Side-chain swaps in a minibinder against tRNA-specific adenosine deaminase 2

The starting design was a 91-residue helical minibinder set against tRNA-specific adenosine deaminase 2 from Pancrustacea. Every structure here was predicted, and every binding outcome was inferred from those structures rather than measured.

Target sequence: MEKKEEFMEAAFEQAREALAAGEVPVGCVFVYRDKVIARGRNSVNETHNATRHAEMNCVDGTLVWCRERGEDHCAVFRNVSVYVTVEPCGMCADALGQLGVSDLVFGCSNDRFGGCGSVVDVPKLYGHQYAIEKGVRAGDAVHLLKEFYKGENPNAPTDKAKRKT

Starting binder: QSLLKKIWVRFFKFFILFIKIFIKRNGKDDDEEIKAVIKKGEDLLKKFEEDPGVKDTEELIKYEIDFSKLLAKLAKISPELKDIIYNRPFH

Co-folded model of the target and the binder:
Amino acid sequence: MEKKEEFMEAAFEQAREALAAGEVPVGCVFVYRDKVIARGRNSVNETHNATRHAEMNCVDGTLVWCRERGEDHCAVFRNVSVYVTVEPCGMCADALGQLGVSDLVFGCSNDRFGGCGSVVDVPKLYGHQYAIEKGVRAGDAVHLLKEFYKGENPNAPTDKAKRKT
Amino acid sequence: QSLLKKIWVRFFKFFILFIKIFIKRNGKDDDEEIKAVIKKGEDLLKKFEEDPGVKDTEELIKYEIDFSKLLAKLAKISPELKDIIYNRPFH
């Protein structure tokens, strides 16, 4: 569907911005009534706050969007579709479920913290009802992550200081 | 209590749980310095959960900052925890 492709591309735009900012390249958008109402990228390192995952930045953006328009955030969240480039961690998977989002579309799996089946299935554990579509552009998501872990700079293989240990 | 508070209470519960699982899997669950910081995190979470004054974003941000400081302490103790906490690894 062309709309879904647009929304997933918007999430990837956020992931590329995260990569350029030296963050793990995860991007997310929240969609309400066929419009992107919040965009978020990973900002953990720049804020020194481990809770600033792309999904949570979108939650905050949606709350601002609702406040600016006098919309009831509970009602808005229940009609939000979430597009994120990497499987939400267990924390974010539960947050989305408590908010009552309509559905979740994600790219590649999250083997360390994946909360939608890779490490734990938080929606199943807590009875969250949102529909899940996974593997959407998973190869593109993996490519961005590999670029991040290859070096500090996207497409700059000349002098890399960023290494484990 | 507000929906946002309920979300953040479970968010931090999961965060602490994932850290404890990682510590156990990597044989660090007997490290006294790590255990002490985790205990402080659990105490802070209990205080947050029981605090009737947390009603809006400003009070939530204060607890978010305090949790971030505790996570930063863990990251200083253990390079592996630093990686888990800040770099959201996949694989």

Binder helix 1 laid I7, W8, F11, F14, F15 and F18 across a largely nonpolar target surface that included M56, M91, A95 and F113, while its R10 formed a salt bridge with target D94. From helix 3, E64 and S68 met a polar patch made by target N49, T51 and R52. Helix 4 reached target V44, F113 and Y149. Each mutant was made from the best design so far, the incumbent, and compared with it.

1. Swapping F to I at position 11 and F to E at position 14 was predicted to diminish binding. Both helix 1 rings had rested on target M91, with binder F14 also beside target D94. The mutant could not be placed reliably, so lost aromatic packing and repulsion between acids were only plausible explanations.

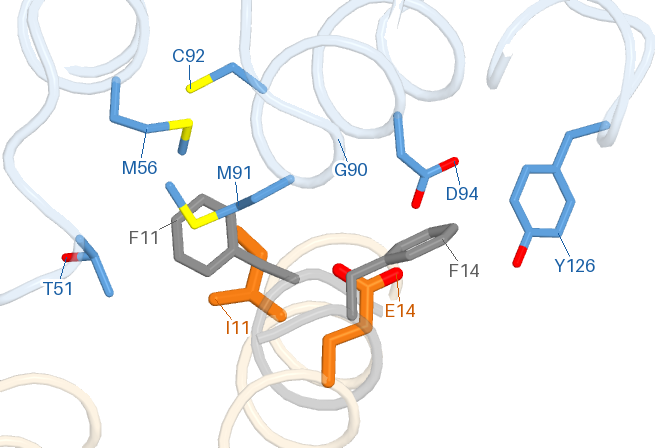
F11I and F14E near target M56, M91 and D94, with old side chains gray, new ones orange and target residues blue. In every panel, a dashed line is a polar contact in that particular model; the discussion ignores those that don't recur across predictions.

2. R to H at position 10, with Y to M at position 86, gave a poorer predicted binder. The arginine had paired with target D94, and the tyrosine had covered target V44. A shorter, mostly neutral histidine would probably forfeit the salt bridge, but the mutant's position was too uncertain to confirm this.

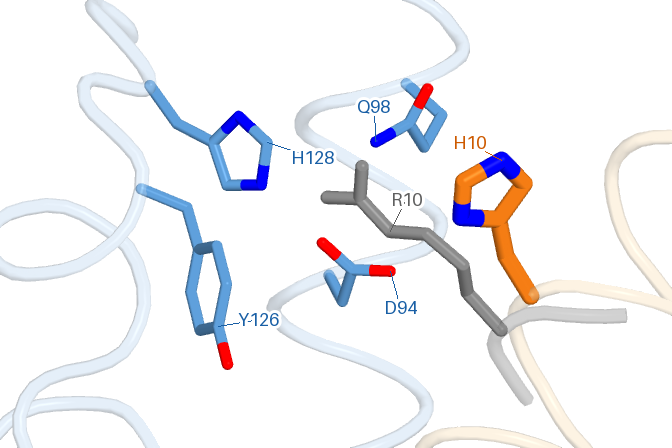
R10H beside target D94, Q98 and Y126.

3. I to M at position 84 left predicted affinity about level, and the starting design stayed. Either side chain lay against target F113, suggesting that this helix 4 site accepted more than one hydrophobic shape.

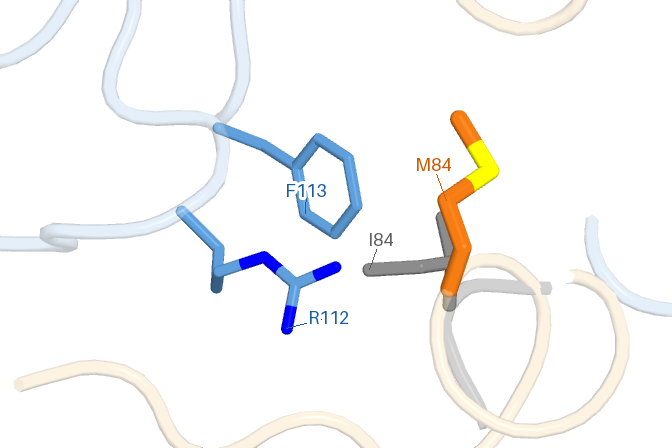
I84M with target R112 and F113.

4. The mutant with L to I at position 4 and F to V at position 12 came out behind in the prediction. The leucine had contacted target L63, and the phenylalanine had grazed target T51. No dependable binding arrangement emerged. Both replacements branch at the beta carbon, which may have suited helix 1 poorly.

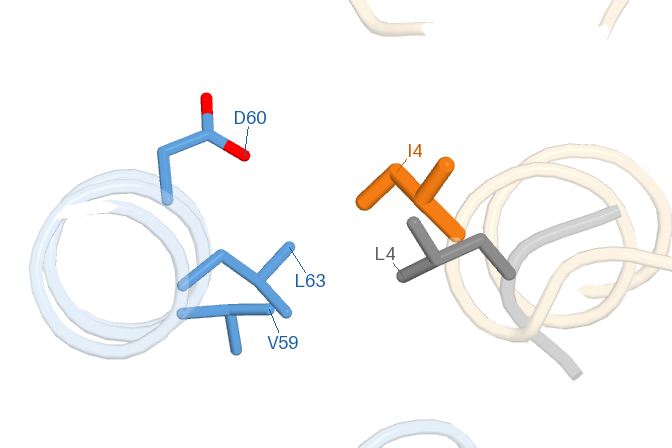
L4I near target V59, D60 and L63.

5. T to R at position 57 was predicted to boost binding greatly, and this mutant became the incumbent. The helix 3 threonine had made no consistent contact, whereas arginine formed a salt bridge with target D60 and lay along target L63. These gains apparently outweighed the nearby positive charge of target R52 and the loss of a backbone hydrogen bond between binder N87 and target Y149.

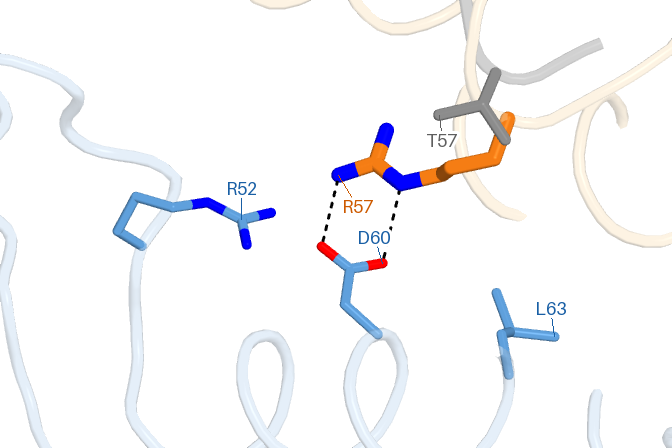
T57R among target R52, D60 and L63.

6. H to Q at position 91 made little difference to predicted binding and was not kept. This last binder residue only brushed the target, at R112 before and N110 afterward, so there was probably little to gain or lose.

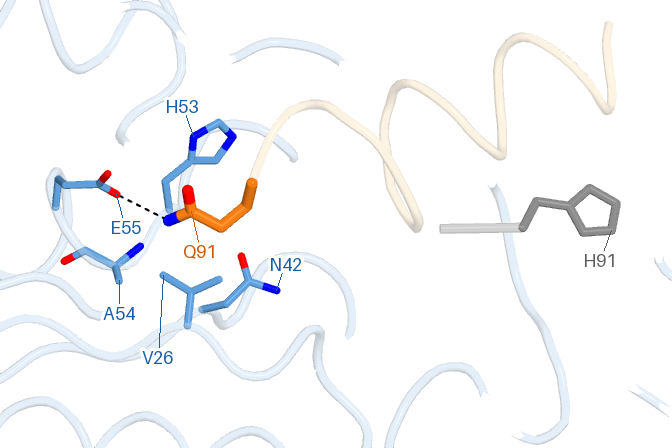
H91Q near target V26, N42 and H53, with the old binder overlaid on the new pose.

7. With Y to K at position 86, predicted affinity held steady, and the incumbent remained. Tyrosine's packing against target V44 and A50 gave way to a hydrogen bond from lysine to target N45, apparently an even trade.

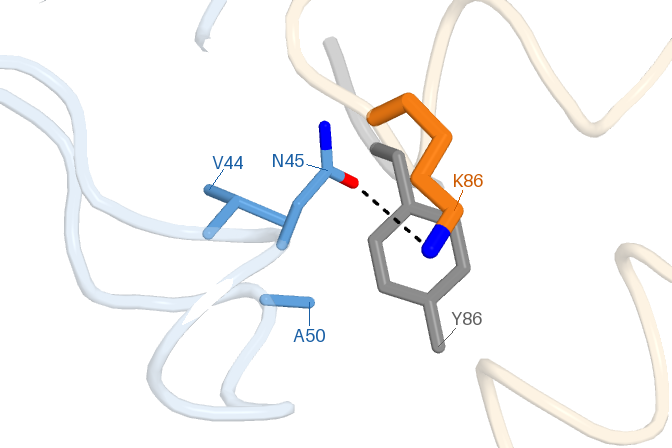
Y86K beside target V44, N45 and A50.

8. R to H at position 57 made a far poorer predicted binder. Histidine still hydrogen-bonded to target D60, but the salt bridge and the contact with target L63 were gone. This single swap suggested that the site rewarded arginine's charge and reach, for which a hydrogen bond was no substitute.

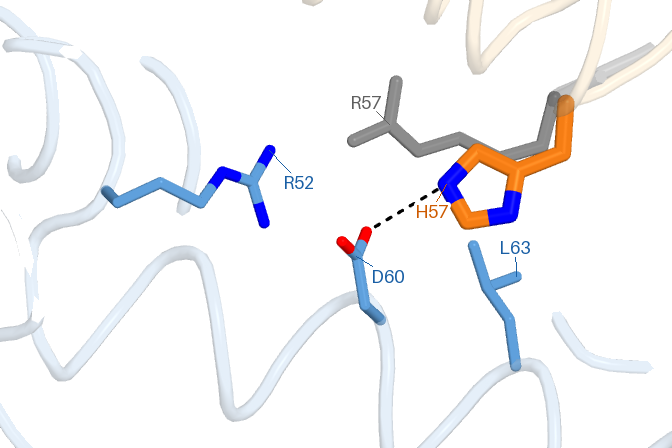
R57H with target R52, D60 and L63.

9. After E to I at position 64 and S to K at position 68, predicted affinity fell steeply. Glutamate had hydrogen-bonded to target N49 and T51 and paired with target R52, while isoleucine found no lasting partner. Lysine, like serine, touched target N49. The lost polar network was the likelier cause, although the swaps were not tested separately.

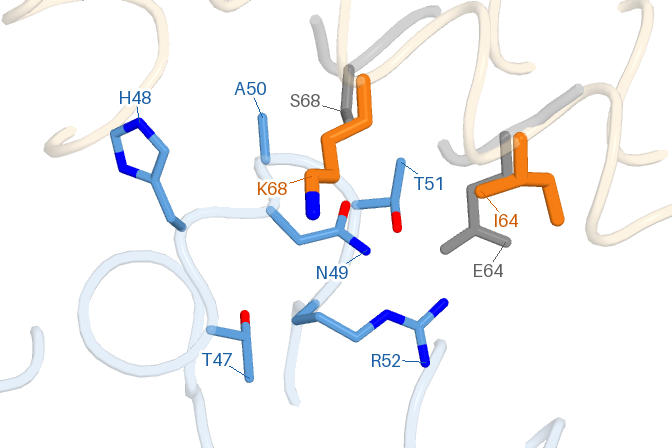
E64I and S68K facing target N49, T51 and R52.

10. F to Y at position 11, with P to G at position 89, came out ahead in the prediction, and both swaps were carried forward. Tyrosine preserved the ring's contacts with target T51, M56 and M91 and added a hydrogen bond to the T51 backbone. Binder loop residue 89 made only glancing contacts in either form, while binder L71 gained contact with target A50, and binder R88 with target V26. The added hydroxyl, a more flexible loop or both could have helped.

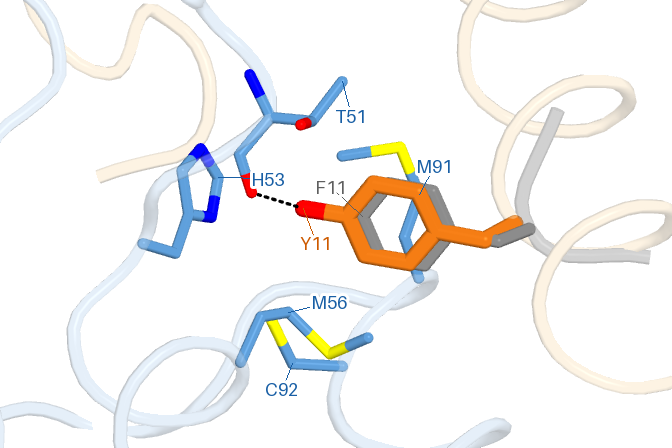
F11Y among target T51, M56 and M91.

11. R to Y at position 10 and R to L at position 88 were together predicted to diminish binding. Tyrosine merely skimmed target D94 and Q98. Leucine, on helix 4, met target H53 and F113 but lacked arginine's pairing with target E55. Each swap thus removed a salt bridge, and either loss may have mattered.

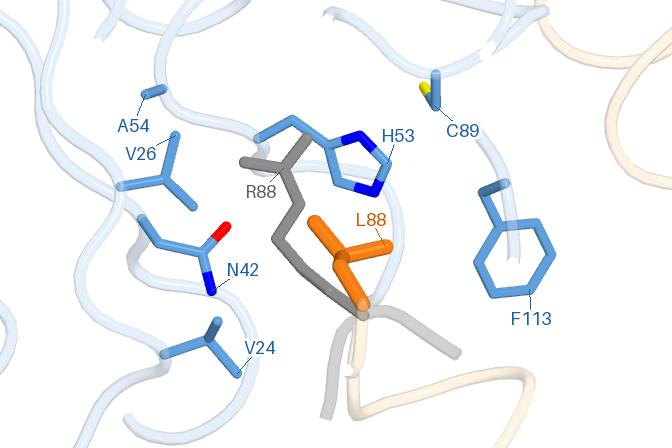
R88L near target V24, V26, H53 and F113.

12. Combining R to Q at position 57 with G to R at position 89 put the mutant far behind in the prediction. Glutamine retained contact with target L63 and hydrogen-bonded to target R67, but could not form the salt bridge to target D60. The new loop arginine made only faint contacts. As in mutant 8, losing the charge at binder position 57 was a likely cause, though the loop swap may have contributed.

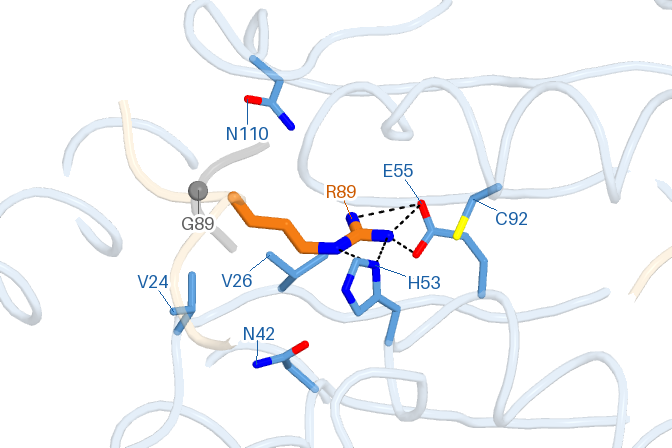
G89R near target V24, N42 and H53, with the old binder overlaid on the new pose.

13. With F to Y at position 18 and N to R at position 87, predicted affinity rose, giving a new incumbent. The helix 1 phenylalanine had rested on target M91; tyrosine also lay against target G90 and F113 and hydrogen-bonded to their backbones. On helix 4, arginine exchanged asparagine's hydrogen bond to target E152 for packing against target Y149, plausibly a good aromatic partner for its flat, charged tip. Neither swap could be credited alone.

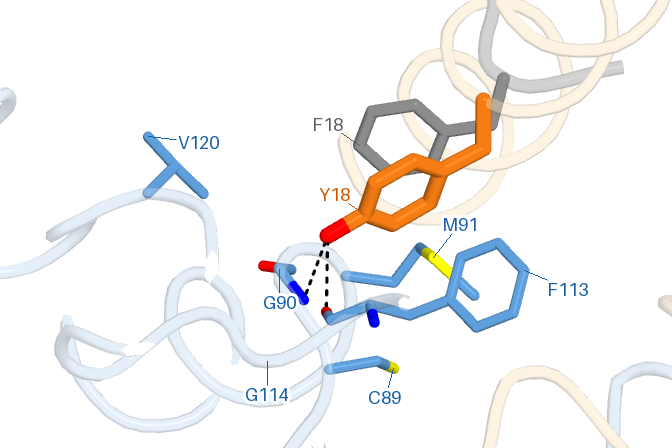
F18Y beside target G90, M91 and F113.

14. F to E at position 67, with Y to N at position 86, was predicted to diminish binding sharply. Glutamate lost the helix 3 ring's contact with target T51, and asparagine scarcely reached target V44 and N45. Because binder position 86 had tolerated lysine earlier, suspicion fell more on position 67, without proof.

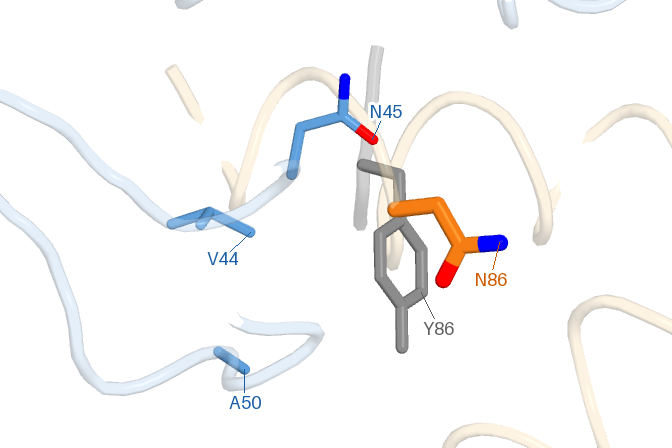
Y86N with target V44, N45 and A50.

15. L to Y at position 4 and Y to V at position 18 produced a much poorer predicted binder. The new tyrosine touched target L63 and hydrogen-bonded to target D60, while binder R57 lost its own contact with L63. Valine kept only the packing against target F113. Crowding around binder R57, or a beta-branched residue within helix 1, might have been responsible.

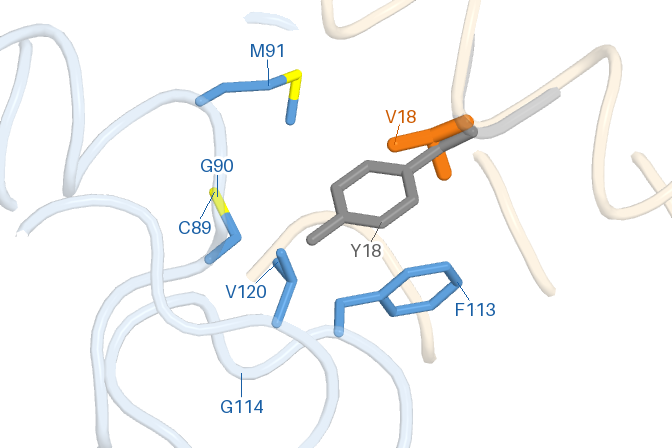
Y18V near target G90, M91 and F113.

16. Y to S at position 18 left predicted binding essentially unchanged, so the incumbent stood. Serine gave up both backbone hydrogen bonds and only grazed target M91, so the contacts did not explain the result. It implied that binder Y18 was dispensable, and cautioned against attributing the outcomes of mutants 13 and 15 to its hydrogen bonds.

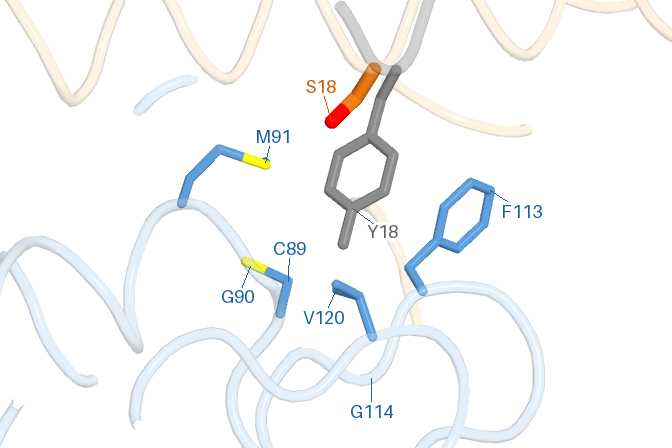
Y18S near target G90, M91 and F113.

The best design overall was mutant 13, carrying F11Y, F18Y, T57R, N87R and P89G. It was a far better predicted binder than the start, with a confidently modelled interface.

Final binder: QSLLKKIWVRYFKFFILYIKIFIKRNGKDDDEEIKAVIKKGEDLLKKFEEDPGVKDREELIKYEIDFSKLLAKLAKISPELKDIIYRRGFH

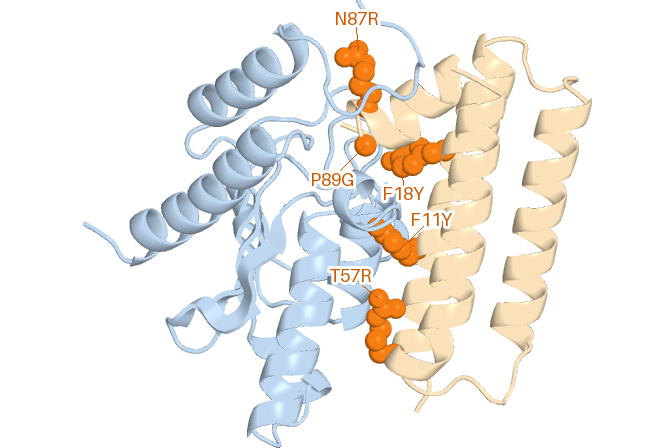
The final complex, with the target pale blue, the binder pale orange and side chains that differ from the start as orange spheres.

For this target, the predictions favored a hydrophobic helix 1 face, with binder Y11, F14 and F15 gathered around target M91, flanked by complementary charges. The clearest preference was for a long, positive side chain at binder position 57, reaching target D60 and L63. Paired swaps gave less direct support for an acid at binder position 64 facing target R52, arginines at binder positions 10 and 88, and a ring at binder position 67 against target T51. Binder positions 18, 84, 86 and 91 each tolerated a substitution. The changes to avoid were removing the salt bridges at binder positions 10, 57 and 64 and, more tentatively, replacing interface rings with acids or adding beta-branched residues to helix 1.